An antibody meets a helix-turn-helix protein

An arginine projects from a helix of our target, with an isoleucine and two methionines close behind it, putting a positive charge beside an oily patch. The target is a helix-turn-helix type 11 domain-containing protein from the DPANN group, and the binder is an antibody Fv.

Target sequence: MAKLERVIAETKEILRKDTRGLTIREISEKTKVSRITAAMALMKLEGAELIDVRVIGNCKLHYLKYGK

Starting design: VH: QVQLVESGGGVVRPGRSLRLSCAASGFTSSDYDMNWVRQAPGKGLEWVAYIEYRSGDKYYRDSVKGRFTISRDDSKNTLYLQMNSLRTEDTAVYYCARMEDLESDDGLDFPSKIVWGLGTTVTVSS VL: DIVMTQSPLSLSVTPGEPASISCRSSQSLSGESFGAFLDWYLQKPGHSPQLLIYLGSNRASGVPDRFSGSGSGTEYTLKISRVEAEDVGVYYCMQILQLLFTFGQGTKLEIK

Predicted complex (target, then binder):
């Protein structure tokens, strides 16, 4: 799906540049898509083993894996 | 209290057009990804069209692309499916569906709660 | 598109007996931080689909504990430990990993 592939690429670049860990909401806002689309992009990145996820309190933070 | 009610189905000949409506109540439909799903008689469910609320991006199954258009009228809290050049294989019950919104960052309410409408029947036959 | 393949397509079950429905996907639906990106639905005769299991294994609100979901990767299972008359209908798995979402063919459950 070409549109989701664009969001995946944008999300990867956002995570490369911002290493503090980002929520689904923050990715949604930065990519200007719905939170569901941002979550799908993050799921594809996780399935490709390109990101780590850390739970802090009630938040899930998404990080690009080291060296990626 | 969240409710989706479809209308506009009917019996038409091939090549004709219909517009389906989905009236939403209990929520603001422009804050959610919205969908059309159909079920042909005696067959399984299939997704037809998807509208992504923030970007306005629209997704269609290949067999309806170029013939069907998903749209919404925010002032009426209503989702539409414009169906042109109808074919007999488009005969189905059409459901409107709302995707769950991920308002919380706790992650466990991820989009597994789809709200379904009641369905409206479209029959395309000579 | 992700192809979802259910088996069996039809079940005839004596009340009180267990039932098991399998679903295979053409690509992995598992994620580390979210369960599997797969939901199970029941469509009772004359009704719209209702959610039973979300993210592979979580029961939706109001769903009895006789329903359970399991699986990972490309293989998933819905189990009913003791089938009741109200469980008749068609069961669908659906992938939620990417758009457009896709369903399995459905499994019709009937009472003997």
């Amino acid at each position: 799906m070409a549109k989701l592939e664009r969001v995946i690429a944008e999300t990867k670049e956002i995570l490369r540049k911002d290493t503090r860990g980002l929520t689904i909401r923050e990715i949604s806002e930065k990519t200007k898509v719905s939170r569901i689309t941002a979550a799908m992009a993050l799921m594809k990145l996780e399935g490709a083993e390109l990101i780590d996820v850390r739970v802090i309190g009630n938040c899930k933070l998404h990080y690009l894996k080291y060296g990626k | 209290q969240v409710q989706l009610v479809e209308s506009g189905g009917g019996v038409v000949r091939p090549g004709r057009s219909l517009r389906l409506s989905c009236a939403a109540s209990g929520f603001t439909s422009s804050d959610y990804d919205m969908n059309w799903v159909r079920q042909a008689p005696g067959k399984g469910l299939e997704w037809v069209a998807y509208i992504e609320y923030r970007s306005g991006d629209k997704y269609y199954r290949d067999s309806v692309k170029g013939r069907f258009t998903i749209s919404r009228d925010d002032s009426k809290n209503t989702l539409y499916l414009q169906m042109n050049s109808l074919r007999t294989e488009d005969t189905a019950v059409y459901y409107c569906a709302r995707m769950e919104d991920l308002e919380s960052d706790d992650g466990l309410d991820f989009p597994s709660k789809i709200v379904w409408g009641l369905g409206t029947t479209v029959t395309v036959s000579s | 598109d992700i192809v979802m393949t259910q088996s069996p397509l039809s079940l005839s079950v004596t009340p009180g007996e267990p039932a098991s429905i399998s679903c295979r996907s053409s690509q992995s639906l598992s994620g580390e931080s979210f369960g599997a990106f797969l939901d199970w639905y029941l469509q009772k005769p004359g009704h719209s689909p209702q959610l039973l299991i979300y993210l592979g294994s979580n029961r939706a609100s109001g769903v009895p504990d006789r329903f359970s979901g399991s699986g990972s990767g490309t293989e998933y299972t819905l189990k009913i430990s003791r089938v009741e008359a109200e469980d008749v209908g068609v069961y669908y798995c659906m992938q939620i990993l990417q758009l457009l979402f896709t369903f399995g063919q459905g499994t019709k459950l009937e009472i003997k």

Every structure and outcome here is a computed prediction, unverified by measurement. Numbering runs sequentially along each chain, not by an antibody scheme. Each mutant is compared with the reference, the best design so far, and its swaps are kept only if it becomes the new reference.

The first mutant is heavy-chain Arg54His/Asp105Tyr. Arg54, in CDR-H2, hydrogen-bonds to target Ser28 and rests on Lys32 and Val33, while Asp105, in CDR-H3, touches target Thr23 and Cys59. Once both swaps are in, predicted affinity is lower. The model finds no reliable pose, and either swap could be responsible.

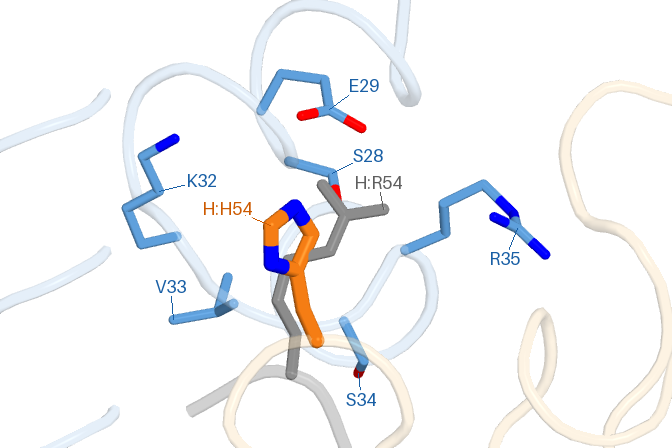
Heavy-chain Arg54His, with the old side chain gray, the new one orange, and target residues including Ser28, Lys32 and Val33 blue. Each close-up shows one of several predicted models, with close polar atoms joined by dashes; a bond that most other predictions lack is treated as absent in the text.

Heavy-chain Ser55Lys replaces a serine that grazes target Lys32 and Val33. According to the model, binding decreases. The pose becomes uncertain, perhaps because a long, positive side chain is unwelcome near the target's lysine.

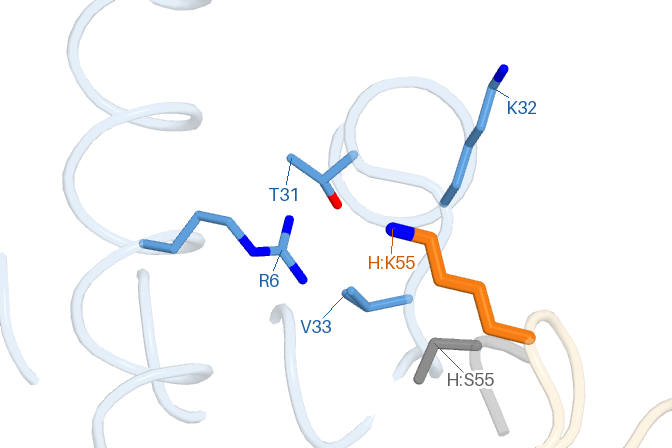
Heavy-chain Ser55Lys beside target Arg6, Thr31, Lys32 and Val33.

Heavy-chain Leu102Tyr changes a CDR-H3 leucine that lies against target Ile24 and Arg35, its backbone hydrogen-bonded to the arginine. The prediction is affinity-neutral. Tyrosine settles on target Ile36 and Ala39 instead, apparently an even trade.

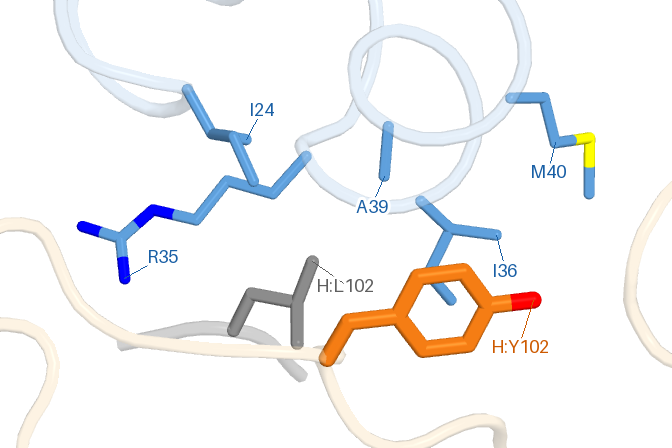
Heavy-chain Leu102Tyr with target Ile24, Arg35, Ile36 and Ala39.

Next, heavy-chain Arg54Trp joins light-chain Phe34Thr. The arginine bonds to target Ser28, and the CDR-L1 phenylalanine covers target Ile24 and Met43. With both in place, affinity is expected to fall. No convincing pose emerges, and the loss of either contact patch could be the cause.

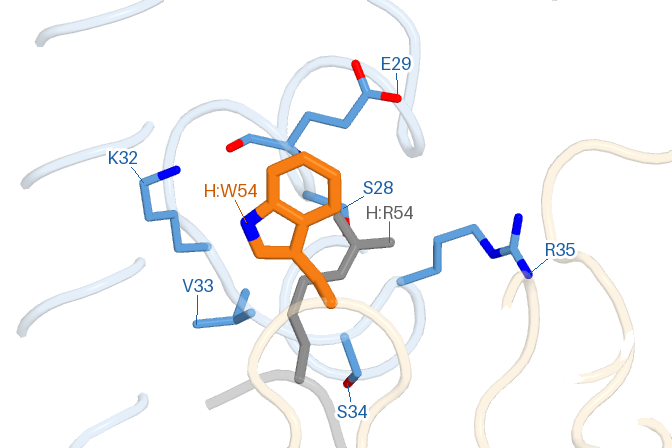
Heavy-chain Arg54Trp near target Ser28, Lys32 and Val33.

Heavy-chain Ser112Gln and light-chain Ala36Leu alter residues with no steady hold on the target. The model leaves binding about the same. Neither new side chain finds a lasting contact, which probably explains the indifference.

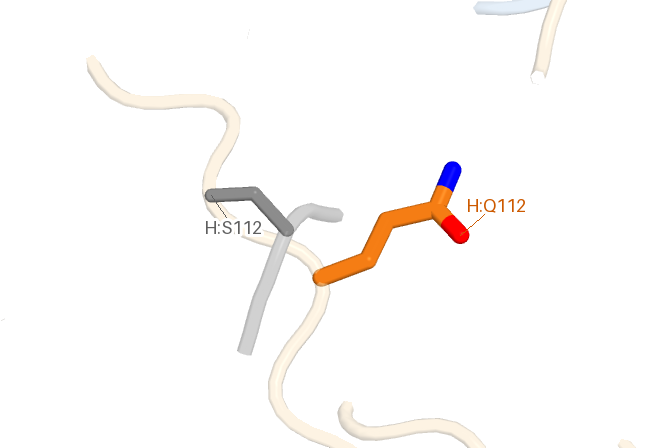
Heavy-chain Ser112Gln, with no target residue close enough to draw.

Heavy-chain Lys58Glu/Ser104Ala changes a lysine whose backbone bonds to target Lys3 and a serine with no regular partner. The pair is predicted to be neutral. Glutamate keeps the bond, as one might expect of a backbone contact, and alanine only brushes target Arg35.

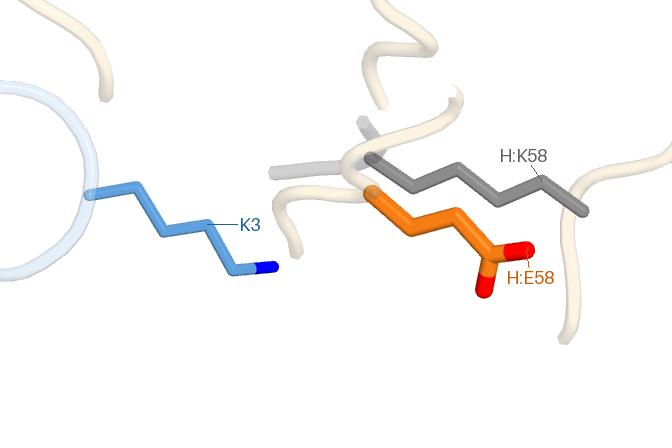
Heavy-chain Lys58Glu beside target Lys3.

Heavy-chain Asp106Tyr replaces a residue that touches target Asn58 and pairs with it backbone to backbone. With tyrosine there, computed affinity is essentially unchanged. It bonds to the backbone of target Gly57 and Asn58 and leans on Lys60, seemingly exchanging one modest grip for another.

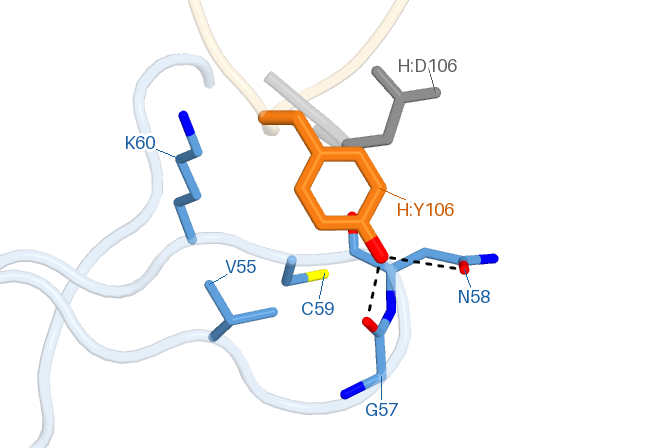
Heavy-chain Asp106Tyr with target Gly57, Asn58 and Lys60.

Heavy-chain Asp57Trp comes with light-chain Glu32Gly. The aspartate touches target Lys3 and forms a salt bridge with Arg6. The glutamate bonds through its backbone to target Glu46, leaving two negative charges close together. According to the model, binding increases, and this mutant becomes the reference. Tryptophan spreads across target Lys3, Val7 and Val33, while glycine just reaches target Gly47. Hydrophobic burial and relief of repulsion are both plausible, but this mutant cannot separate them.

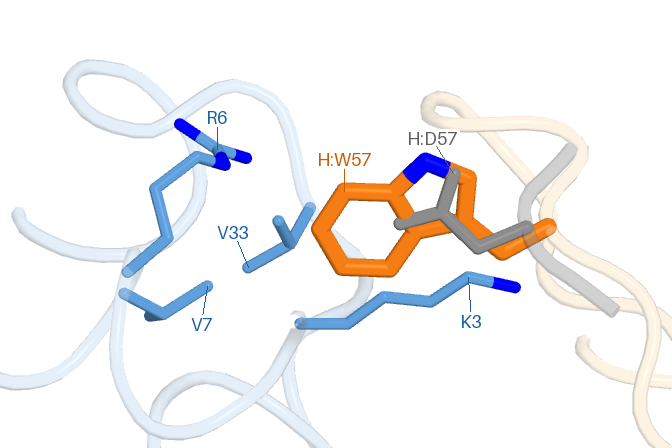
Heavy-chain Asp57Trp among target Lys3, Arg6, Val7 and Val33.

Heavy-chain Tyr53Phe/Arg54Thr changes neighbours that now hydrogen-bond to target Arg35 and Ser28, respectively. The prediction is affinity-reducing, with no dependable pose. Phenylalanine lacks the hydroxyl and threonine lacks the reach, so both bonds may be lost.

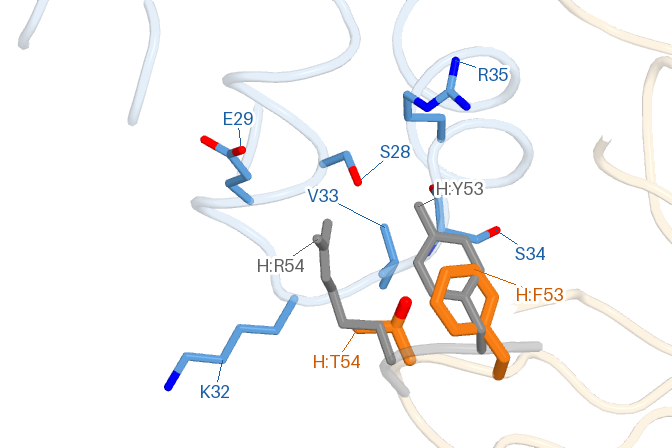
Heavy-chain Tyr53Phe/Arg54Thr near target Ser28, Ser34 and Arg35.

Light-chain Leu97Arg replaces a CDR-L3 leucine resting against target Lys44. Once arginine is in, expected affinity is lower. Its charge sits near the lysine's, suggesting that repulsion has replaced useful packing.

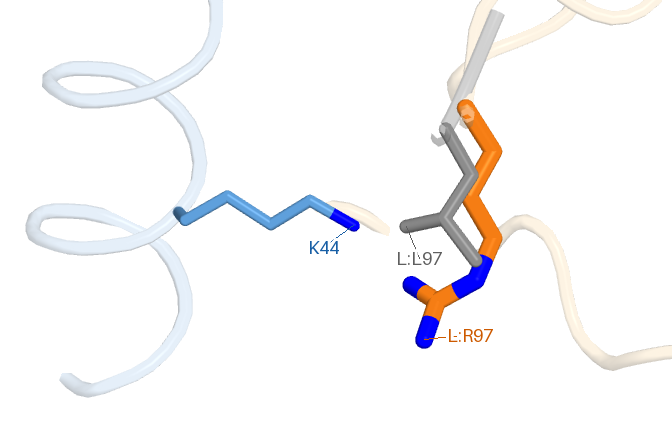
Light-chain Leu97Arg beside target Lys44.

Heavy-chain Asp105Tyr now appears alone, at a position that only skims target Cys59 and Lys60 in this reference. Modelled binding drops sharply, and no pose is trustworthy. Such faint contacts do not explain the loss, but the result suggests this swap could account for the first mutant's decline.

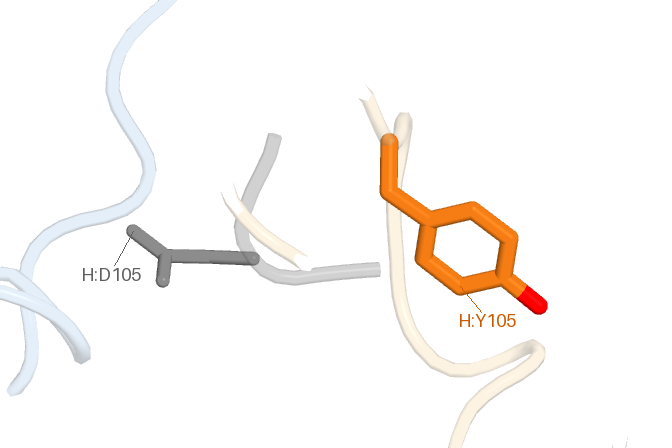
Heavy-chain Asp105Tyr, with the old binder overlaid on the new pose and no target residue near enough to draw.

Heavy-chain Tyr53Arg removes the tyrosine that sits on target Ser34 and bonds to Arg35. The swap is predicted to be strongly affinity-reducing. The complex has no clear pose, plausibly because one arginine now faces another.

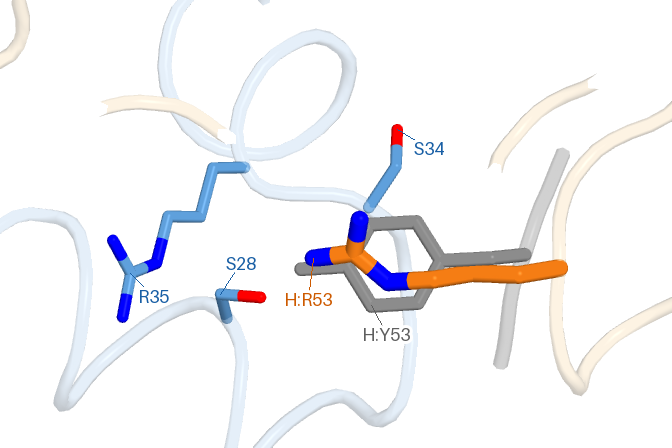
Heavy-chain Tyr53Arg with target Ser28, Ser34 and Arg35.

Heavy-chain Ser112Pro is paired with light-chain Leu99Phe. The serine has no stable contact, and the leucine touches target Met40. With both swaps, predicted affinity is higher, giving a new reference. Proline meets target Ile36, phenylalanine stays on Met40, and heavy-chain Glu52 regains hydrogen bonds to target Ser34. Either swap may improve the fit against the oily helix face.

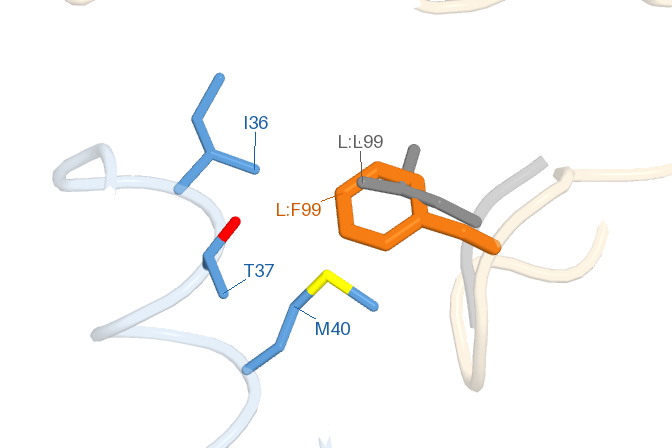
Light-chain Leu99Phe beside target Ile36, Thr37 and Met40.

Light-chain Gly32Asp changes the glycine that lightly contacts target Gly47. According to the model, binding decreases greatly. Aspartate presses on Gly47, and heavy-chain hydrogen bonds to target Ser34 and Lys60 disappear. An acid probably sits poorly near target Glu46 and Glu49, which also fits the earlier gain when glutamate left this position.

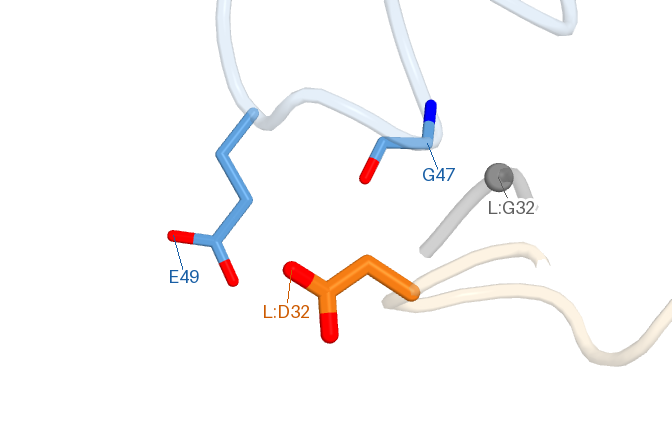
Light-chain Gly32Asp near target Gly47 and Glu49, with the old binder overlaid on the new pose.

Heavy-chain Gly107Thr alters a CDR-H3 glycine with no consistent target contact. The prediction is affinity-enhancing, and the swap joins the reference. Threonine makes no steady contact either, and heavy-chain Leu108 lets go of target Lys60, so the contacts do not explain the gain. A stiffer loop is one guess.

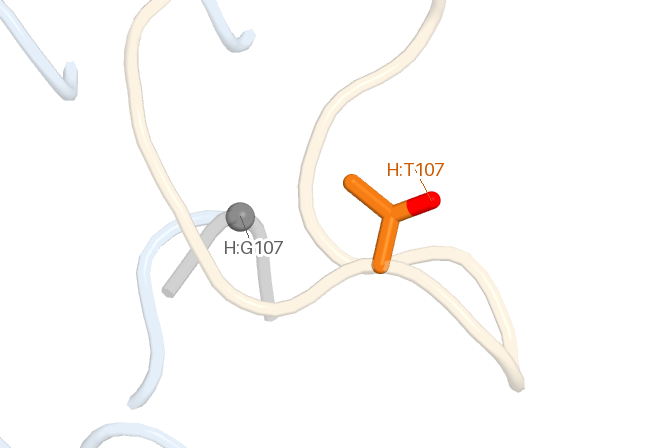
Heavy-chain Gly107Thr, with the old binder overlaid on the new pose and no target residue within drawing range.

Light-chain Ala36Lys replaces an alanine that has no regular partner on the target. With lysine in the sequence, affinity is expected to be lower. The lysine finds no partner either, but light-chain Phe34 leaves target Gly47 and light-chain Leu97 loses a backbone bond to target Lys44, so the cost may be indirect.

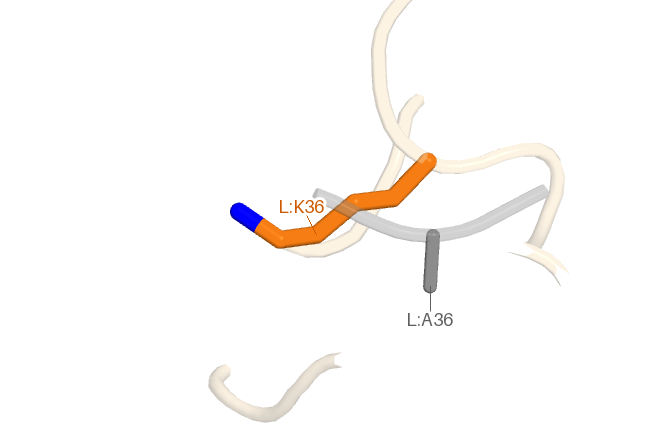
Light-chain Ala36Lys, with the old binder overlaid on the new pose and no target residue close enough to show.

Light-chain Ser30Asp changes another CDR-L1 residue without a lasting contact. The model finds binding about the same. Aspartate likewise stays unengaged, presumably too far out for its charge to matter.

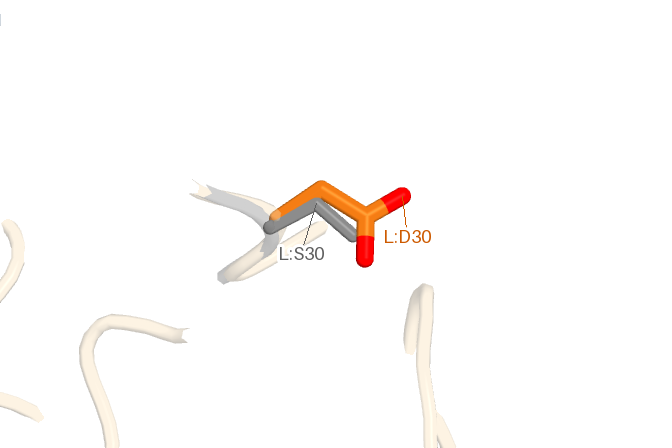
Light-chain Ser30Asp, with no target residue near enough to show.

Light-chain Gly31Arg replaces a glycine that grazes target Gly47. The swap is predicted to enhance affinity and is kept. Arginine forms a salt bridge with target Glu46, lies along Met43 and bonds to its backbone. Light-chain Ser33 also gains a bond to target Glu49, although light-chain Phe34 leaves target Met43. A long, positive side chain seems to suit this spot, where acidic and oily surfaces meet.

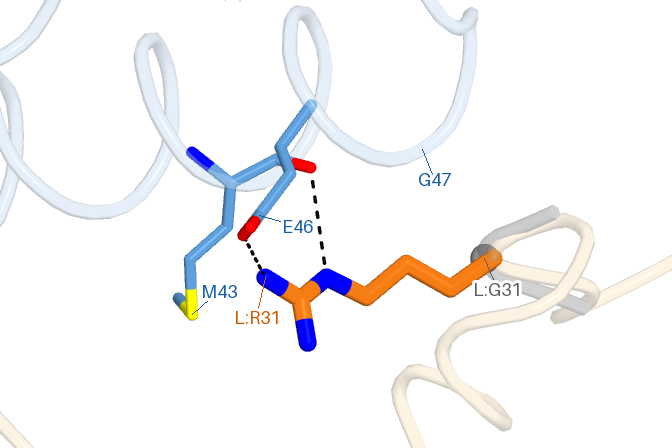
Light-chain Gly31Arg with target Met43, Glu46 and Gly47.

That mutant is the overall best, with predicted binding far better than the starting design's. It carries heavy-chain Asp57Trp/Gly107Thr/Ser112Pro and light-chain Gly31Arg/Glu32Gly/Leu99Phe, and its interface is modelled with confidence.

Final design: VH: QVQLVESGGGVVRPGRSLRLSCAASGFTSSDYDMNWVRQAPGKGLEWVAYIEYRSGWKYYRDSVKGRFTISRDDSKNTLYLQMNSLRTEDTAVYYCARMEDLESDDTLDFPPKIVWGLGTTVTVSS VL: DIVMTQSPLSLSVTPGEPASISCRSSQSLSRGSFGAFLDWYLQKPGHSPQLLIYLGSNRASGVPDRFSGSGSGTEYTLKISRVEAEDVGVYYCMQILQFLFTFGQGTKLEIK

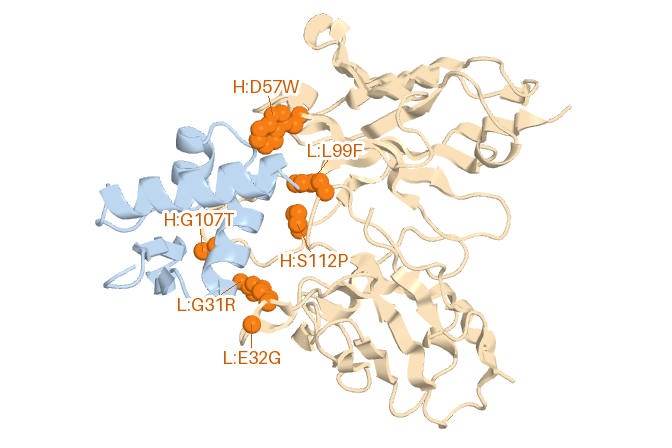
The final complex, with the target pale blue, the binder pale orange and the side chains that differ from the start as orange spheres.

So what does this target want? Around its Ser28, Ser34 and Arg35, the predictions favor keeping a polar network: hydrogen bonds from heavy-chain Asp33, Glu52, Tyr53 and Arg54, and a salt bridge from heavy-chain Asp101. Of these, only Tyr53 is tested alone.

On the oily surfaces, they favor hydrophobic rings. Heavy-chain Trp57 covers target Val7 and Val33, heavy-chain Pro112 meets Ile36, and light-chain Phe99 meets Met40, though each arrives with a second swap and cannot take sole credit. Heavy-chain Phe110 and light-chain Phe37 and Phe101 add cover over the target's methionines. At the acidic edge around target Glu46, the preference is for arginine at light-chain 31 and glycine at 32. Threonine at heavy-chain 107 is favored for less obvious reasons.

The predictions argue against an acid at light-chain 32, tyrosine at heavy-chain 105, and new positive charges at heavy-chain 53 and 55 or light-chain 36 and 97. Added positive charge is favored where it can reach an acidic partner, as it does at target Glu46.